Designing a minibinder against flagellar FliJ

The target is the flagellar protein FliJ from Xanthomonadales.

Target sequence: MNTERTVNSLSRLVELRERDVDRLTSELASQQAVRVRYVNNLERMEHLLATAAASDMGCPVLSSNSAHYKASLIDLISHHRRDLACHDADIEVSRQALITAALKHRSLGHVLQNKRHALHQQQHTREQKQQDQLATQAWSRARLHAHGIHYPANGSTS

Starting binder sequence: SKALEAFAKEAERHRKELLDFLARRLRKYTDEEWDEFEELFLQAMRRLNPADMNRIEKEFAARRRARGGDGDDDESDAEGFKEFMRLLRRALA

The two are predicted to dock like this:
């Protein structure tokens, strides 16, 4: 099994996990921006309702008009609060997905780091063995030249 | 009477349709659009009788149905809000 190929495959997987974290972070930021709009809208609608209640004293003949429109505004506020609550539930789902993705990315990064260290050690060991083998071959070839016999390396193994 | 109860239920439906549209559209208001909406809504609450307001709600619902309910058309929604503001201004003039 090719350890170098395994490290390359893990490195790609870590990059995919990083992209997932980045995407979920951007999605959460977008959801928070929308949340700010919901809160601002509620504040403006509640201020409008309070202003409407304060102006009730100006039109006694049409007080049922004021009650009708206040009921409509209360319904609008209630509807918008429900939408905000649903959006907050969606934000919580997104936060949990981001936490999970971040933990997976960190865990896989540790595995990759360990595999890279093992590959580096394996390469050092291989390079040391090659240096030792070359020195041994040079010494053996020198003994054969000292005896005056020049046979190319035969097909027999190591 | 029962006729008045049926009329009130239909008026409530048109009001709910307007409120659903406004709730969806309000997420996209600029501060200037918010300021206009607040001013016109307060004037409507003080100056328009319930029949005038019910008529505006009914006319708005009819215009939205005529435009086709399945359109994924933000320009149609922006135009709908402008139409609602025009209906309010005309009634208040």

Every structure and outcome here comes from prediction, and no binding has been measured.

1. What happens with Phe41Tyr, in the binder's second helix? Predicted affinity decreases sharply. Phe41 rests against the target's Leu48 and Leu73, whereas the tyrosine design yields no reliable bound structure. Tyrosine adds only a hydroxyl, but a polar group is costly to bury among leucines, which may explain the loss.

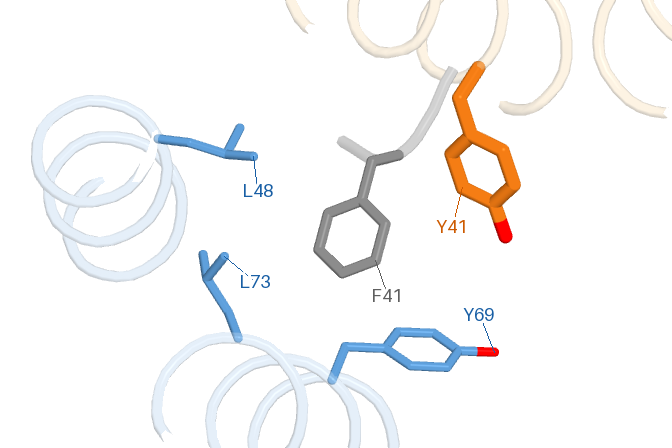
Phe41Tyr overlaid on the parent's pose near target Leu48, Tyr69 and Leu73, with the old side chain gray, the new one orange and target residues blue. Dashes in these pictures mark polar contacts in a single prediction; a bond that most other predictions lack is treated as absent in the text.

2. How does Glu38Asp, in the same helix, compare? It scores far below the parent sequence. Glu38 forms a salt bridge with the target's Arg44 and lies against its Leu48; with aspartate, the binder cannot be placed with confidence. The charge is unchanged, so the longer reach of glutamate probably matters.

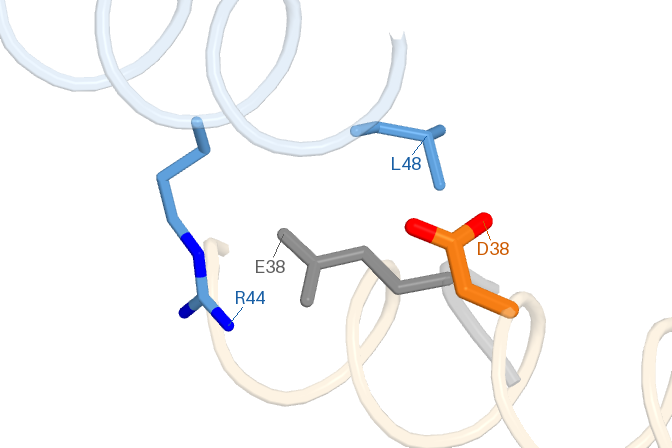
Glu38Asp overlaid on the parent's pose, beside target Arg44 and Leu48.

3. What does Phe37Thr, one position earlier, do? The modelled interaction gets much weaker. The binder's Phe37 leans on target Leu48, and no dependable pose emerges without it. Threonine is small, polar and less suited to a helix, so it may cost both hydrophobic contact and support for the fold.

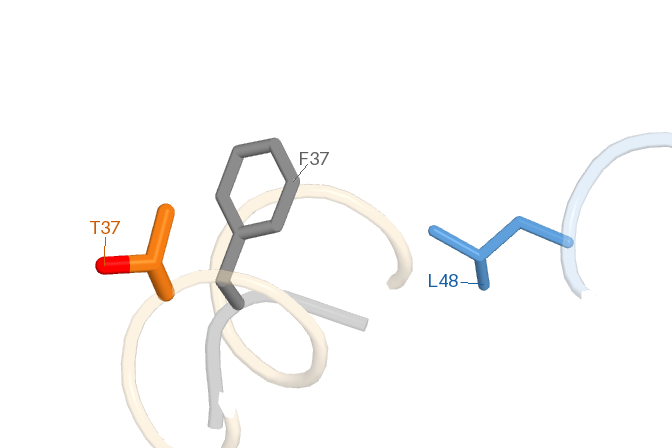
Phe37Thr with target Leu48.

4. And Met45Asn, further along the second helix? This design underperforms in silico. The binder's Met45 spans target Ala52 and Tyr69, while asparagine reaches only the tyrosine. A long, flexible, nonpolar side chain seems to fill this space better than a short amide.

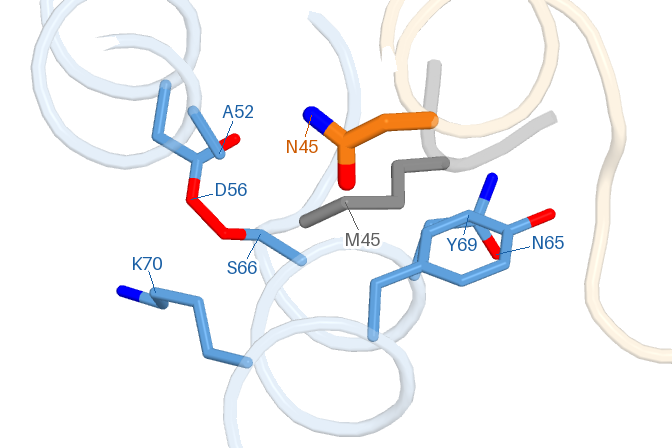
Met45Asn among target residues including Ala52 and Tyr69.

5. Where does Arg27Met, in the binder's first helix, rank? It ranks higher and becomes the parent sequence. Arg27 touches target Tyr38 and makes a backbone hydrogen bond to Arg37. Methionine lacks that bond in this model but nestles against Arg37, Tyr38 and His80. The gain plausibly comes from broader packing and from removing a positive charge beside the target's arginine.

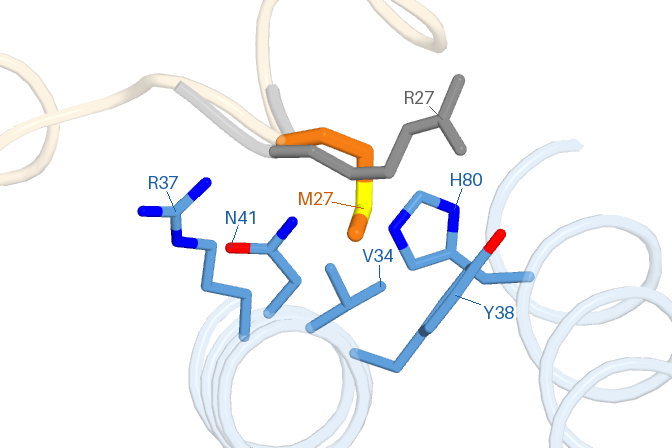
Arg27Met near target Arg37, Tyr38 and His80.

6. What follows from Leu42Val, in the second helix? Predicted affinity decreases. Leu42 fits against the target's Leu48, Thr51 and Ala52, but valine only grazes Leu48 and Thr51. Although still hydrophobic, it is a carbon smaller and apparently too short to cover the patch.

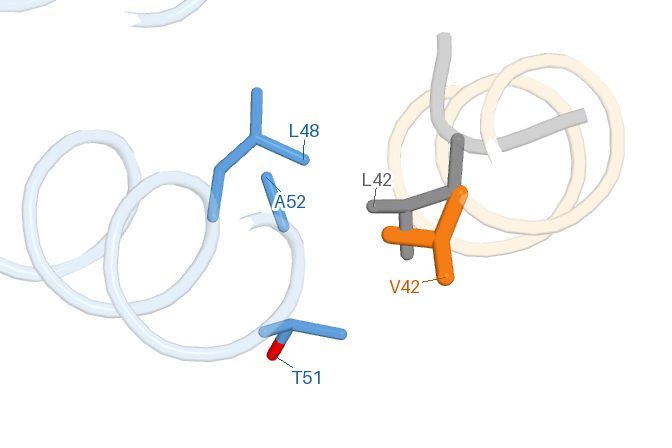
Leu42Val facing target Leu48, Thr51 and Ala52.

7. How does the binder respond to Trp34Tyr, early in the second helix? The design ranks far lower. Trp34 hydrogen-bonds to target Asn41 and lays its rings across Asn41, Arg44 and Met45, while the tyrosine version has no trustworthy pose. Tyrosine is also aromatic and can donate a hydrogen bond, but its smaller ring and differently placed donor probably cannot do the same job.

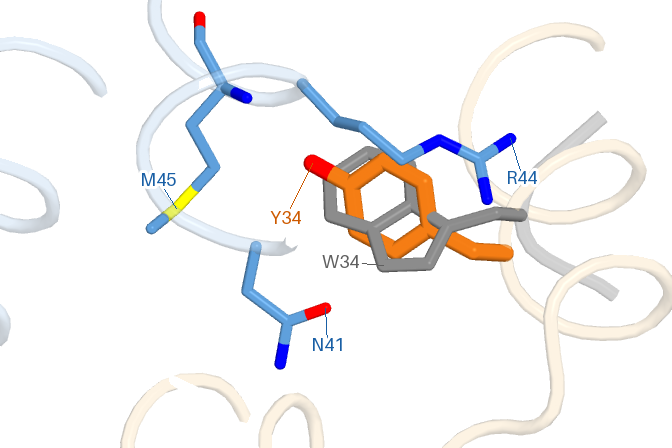
Trp34Tyr beside target Asn41, Arg44 and Met45.

8. What is the effect of Ala44Ile, late in that helix? The modelled interaction weakens greatly. The binder's Ala44 only brushes target Asn65, yet isoleucine leaves the complex without a convincing arrangement. A branched side chain may crowd the nearby target or the binder's own helices. A residue with little contact does not necessarily have room to grow.

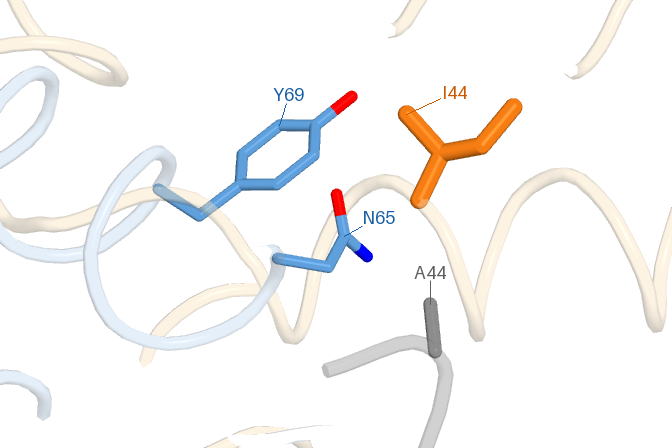
Ala44Ile overlaid on the parent's pose, near target Asn65 and Tyr69.

9. How does Met53Leu fare in the third helix? It underperforms badly in silico. The binder's Met53 sits against target Tyr69, and the leucine design gives no credible docking. Since both residues are hydrophobic, shape is the likely issue: unbranched methionine can bend along an aromatic ring in ways leucine cannot.

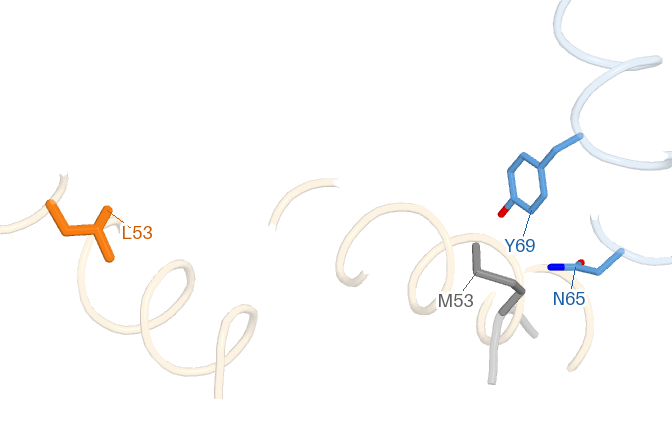
Met53Leu overlaid on the parent's pose, near target Asn65 and Tyr69.

10. What about Glu38Trp, back in the second helix? Predicted affinity decreases steeply. Tryptophan gives up the salt bridge to target Arg44 and instead contacts the target's Met45, Leu48 and Leu73. The interface rearranges: binder Ala23 meets target His79 and binder Asp31 pairs with Arg37, but binder Trp34 leaves target Met45 and binder Phe41 leaves Leu48 and Tyr69. Together with the aspartate result, this suggests that the position needs glutamate's combination of charge and length.

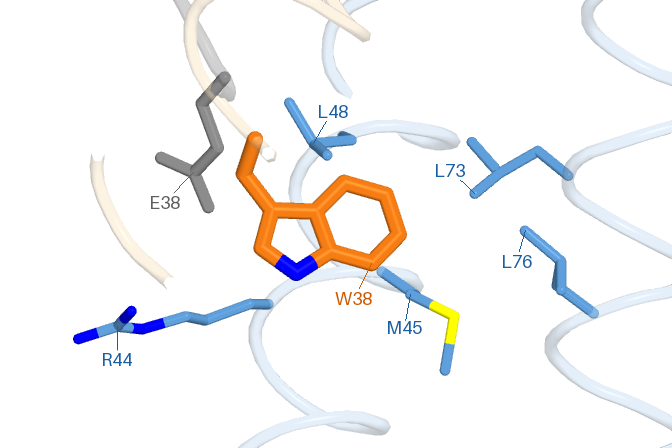
Glu38Trp among target Arg44, Met45, Leu48, Leu73 and Leu76.

11. What does Ala23Asn bring about in the first helix? It outperforms the parent sequence in silico and is carried forward alongside Met27. Alanine hardly reaches target Leu76, whereas asparagine hydrogen-bonds to His80 and Asp83, probably because its amide can both donate and accept. Elsewhere, binder Arg15 gains a hydrogen bond to target Ser72, and binder Leu26 gains a backbone bond to Arg37 and contact with Leu76. Binder Pro50 moves off target Asn65.

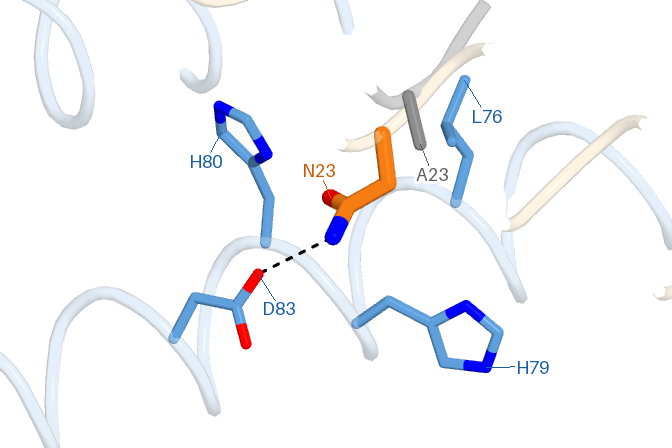
Ala23Asn near target Leu76, His79, His80 and Asp83.

12. What comes of Pro50Lys, in the third helix? The design ranks about level with the parent sequence, so proline stays. Either residue lies against target His68. With lysine, the binder's Met45 and Leu48 lose their backbone hydrogen bonds to target Asn65 at no evident cost, suggesting some tolerance in this corner.

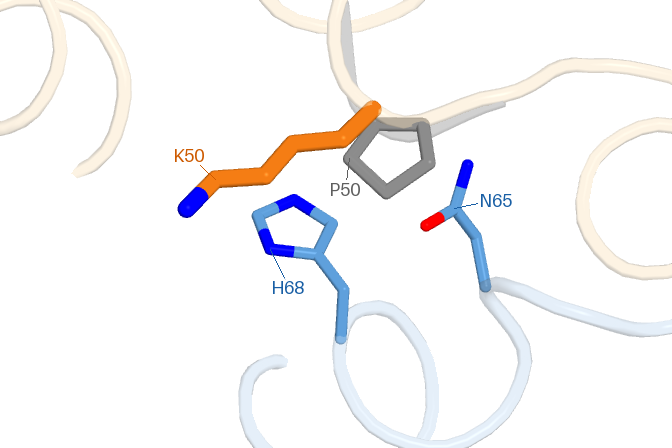
Pro50Lys beside target Asn65 and His68.

13. Where does Arg15Val, in the first helix, land? It scores far below the parent sequence. Arg15 hydrogen-bonds to target Ser72 and forms a salt bridge with Asp75, while valine merely skims His68 and Ser72. The binder's Ala44 and Leu48 also lose backbone bonds to target Tyr69, and its Pro50 shifts from His68 to Asn65. The long, charged side chain seems to anchor this side of the interface.

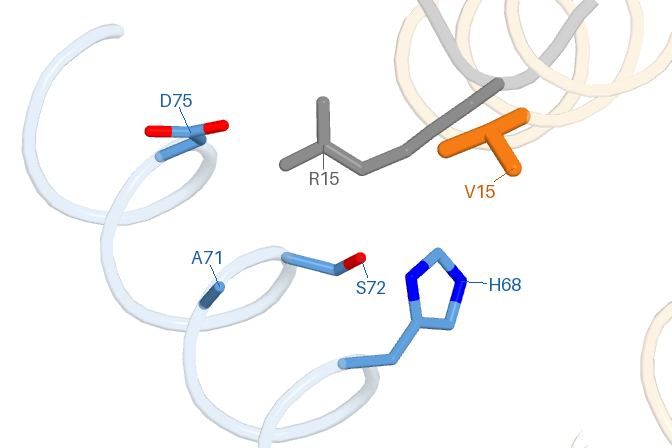
Arg15Val facing target His68, Ala71, Ser72 and Asp75.

14. What happens a helical turn away, with Leu19Asn? The modelled interaction gets weaker. Leu19 rests on target Ser72; asparagine instead hydrogen-bonds to Asp75 and touches Leu76. Binder Leu22 also reaches Leu76, while binder Met45 loses its backbone bond to target Asn65. A new hydrogen bond need not be a net gain, and here it may fail to repay the loss of leucine's nonpolar surface and helix preference.

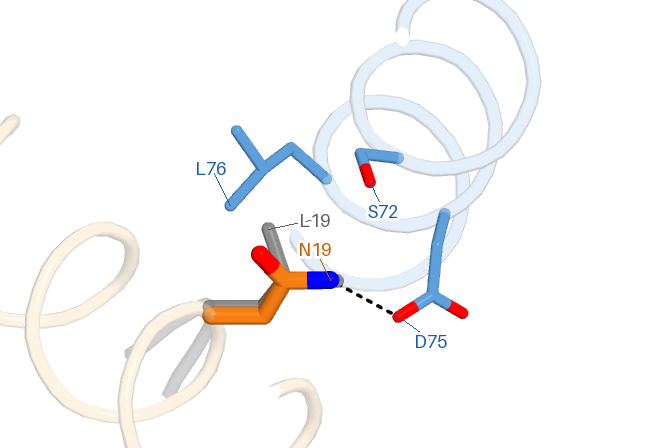
Leu19Asn near target Ser72, Asp75 and Leu76.

15. How does Tyr29Met, in the loop after the first helix, turn out? Predicted affinity increases, and the change joins the parent sequence. Either residue makes a backbone hydrogen bond to target Arg37, and the only new contact is between binder Leu22 and target Leu76. That contact also appears with Leu19Asn, so it does not clearly explain the gain.

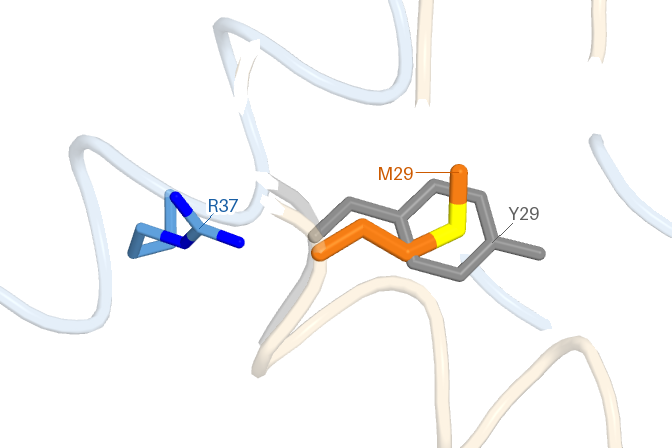
Tyr29Met beside target Arg37.

16. What does Leu26Arg do in the first helix? The design ranks much lower. Leu26 lies among the target's Met45, Leu76 and His80, with backbone hydrogen bonds to Arg37 and Asn41. Arginine stays against Met45 and His80 and hydrogen-bonds to the histidine, but loses Leu76 and the backbone bonds. Binder Arg15 and Asn23 gain contact with target His68 and Leu76, respectively, yet Arg15 loses its salt bridge, Met27 its packing against target Arg37, and Ala44 its bond to target Tyr69. A charge in this largely nonpolar site probably pushes the binder out of position.

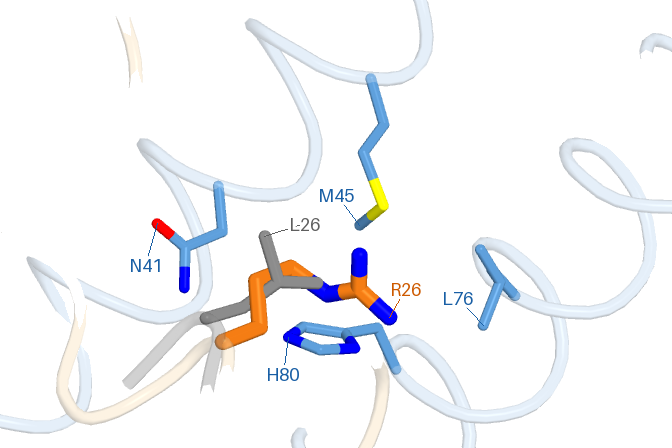
Leu26Arg among target Asn41, Met45, Leu76 and His80.

The best design overall carries Ala23Asn, Arg27Met and Tyr29Met. It scores far above the starting sequence, and its interface is predicted with confidence.

Final binder sequence: SKALEAFAKEAERHRKELLDFLNRRLMKMTDEEWDEFEELFLQAMRRLNPADMNRIEKEFAARRRARGGDGDDDESDAEGFKEFMRLLRRALA

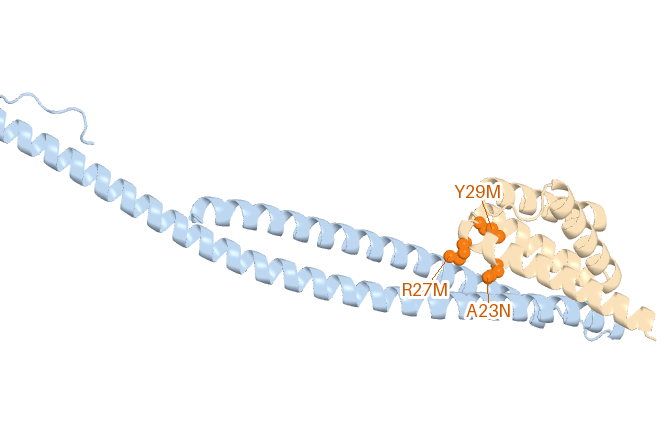
The whole final complex, with the target pale blue, the binder pale orange and side chains that differ from the start as orange spheres.

The predictions favor a binder that covers the nonpolar face of FliJ's helices with closely fitted side chains. On the binder, that means Leu26 against target Met45 and Leu76, Trp34 across Asn41, Arg44 and Met45, and Phe41 and Leu42 around Leu48. The binder's Met45 and Met53 flank target Tyr69, with a small residue at position 44. Phenylalanine is preferred to threonine at binder position 37 and leucine to asparagine at 19, while methionine is favored at 27 and, for less clear reasons, at 29.

Around this core, the models favor polar residues that reach a matching partner: binder Arg15 for target Ser72 and Asp75, Asn23 for His80 and Asp83, and Glu38 for Arg44, which also pairs with the binder's Asp31 and Asp35. They disfavor polar or charged groups in the nonpolar sites, shorter side chains at 15, 38 and 42, and added bulk at 38 or 44. Even conservative swaps at 34, 38, 41 and 53 are predicted to cost a great deal, so shape appears to matter as much as chemical class.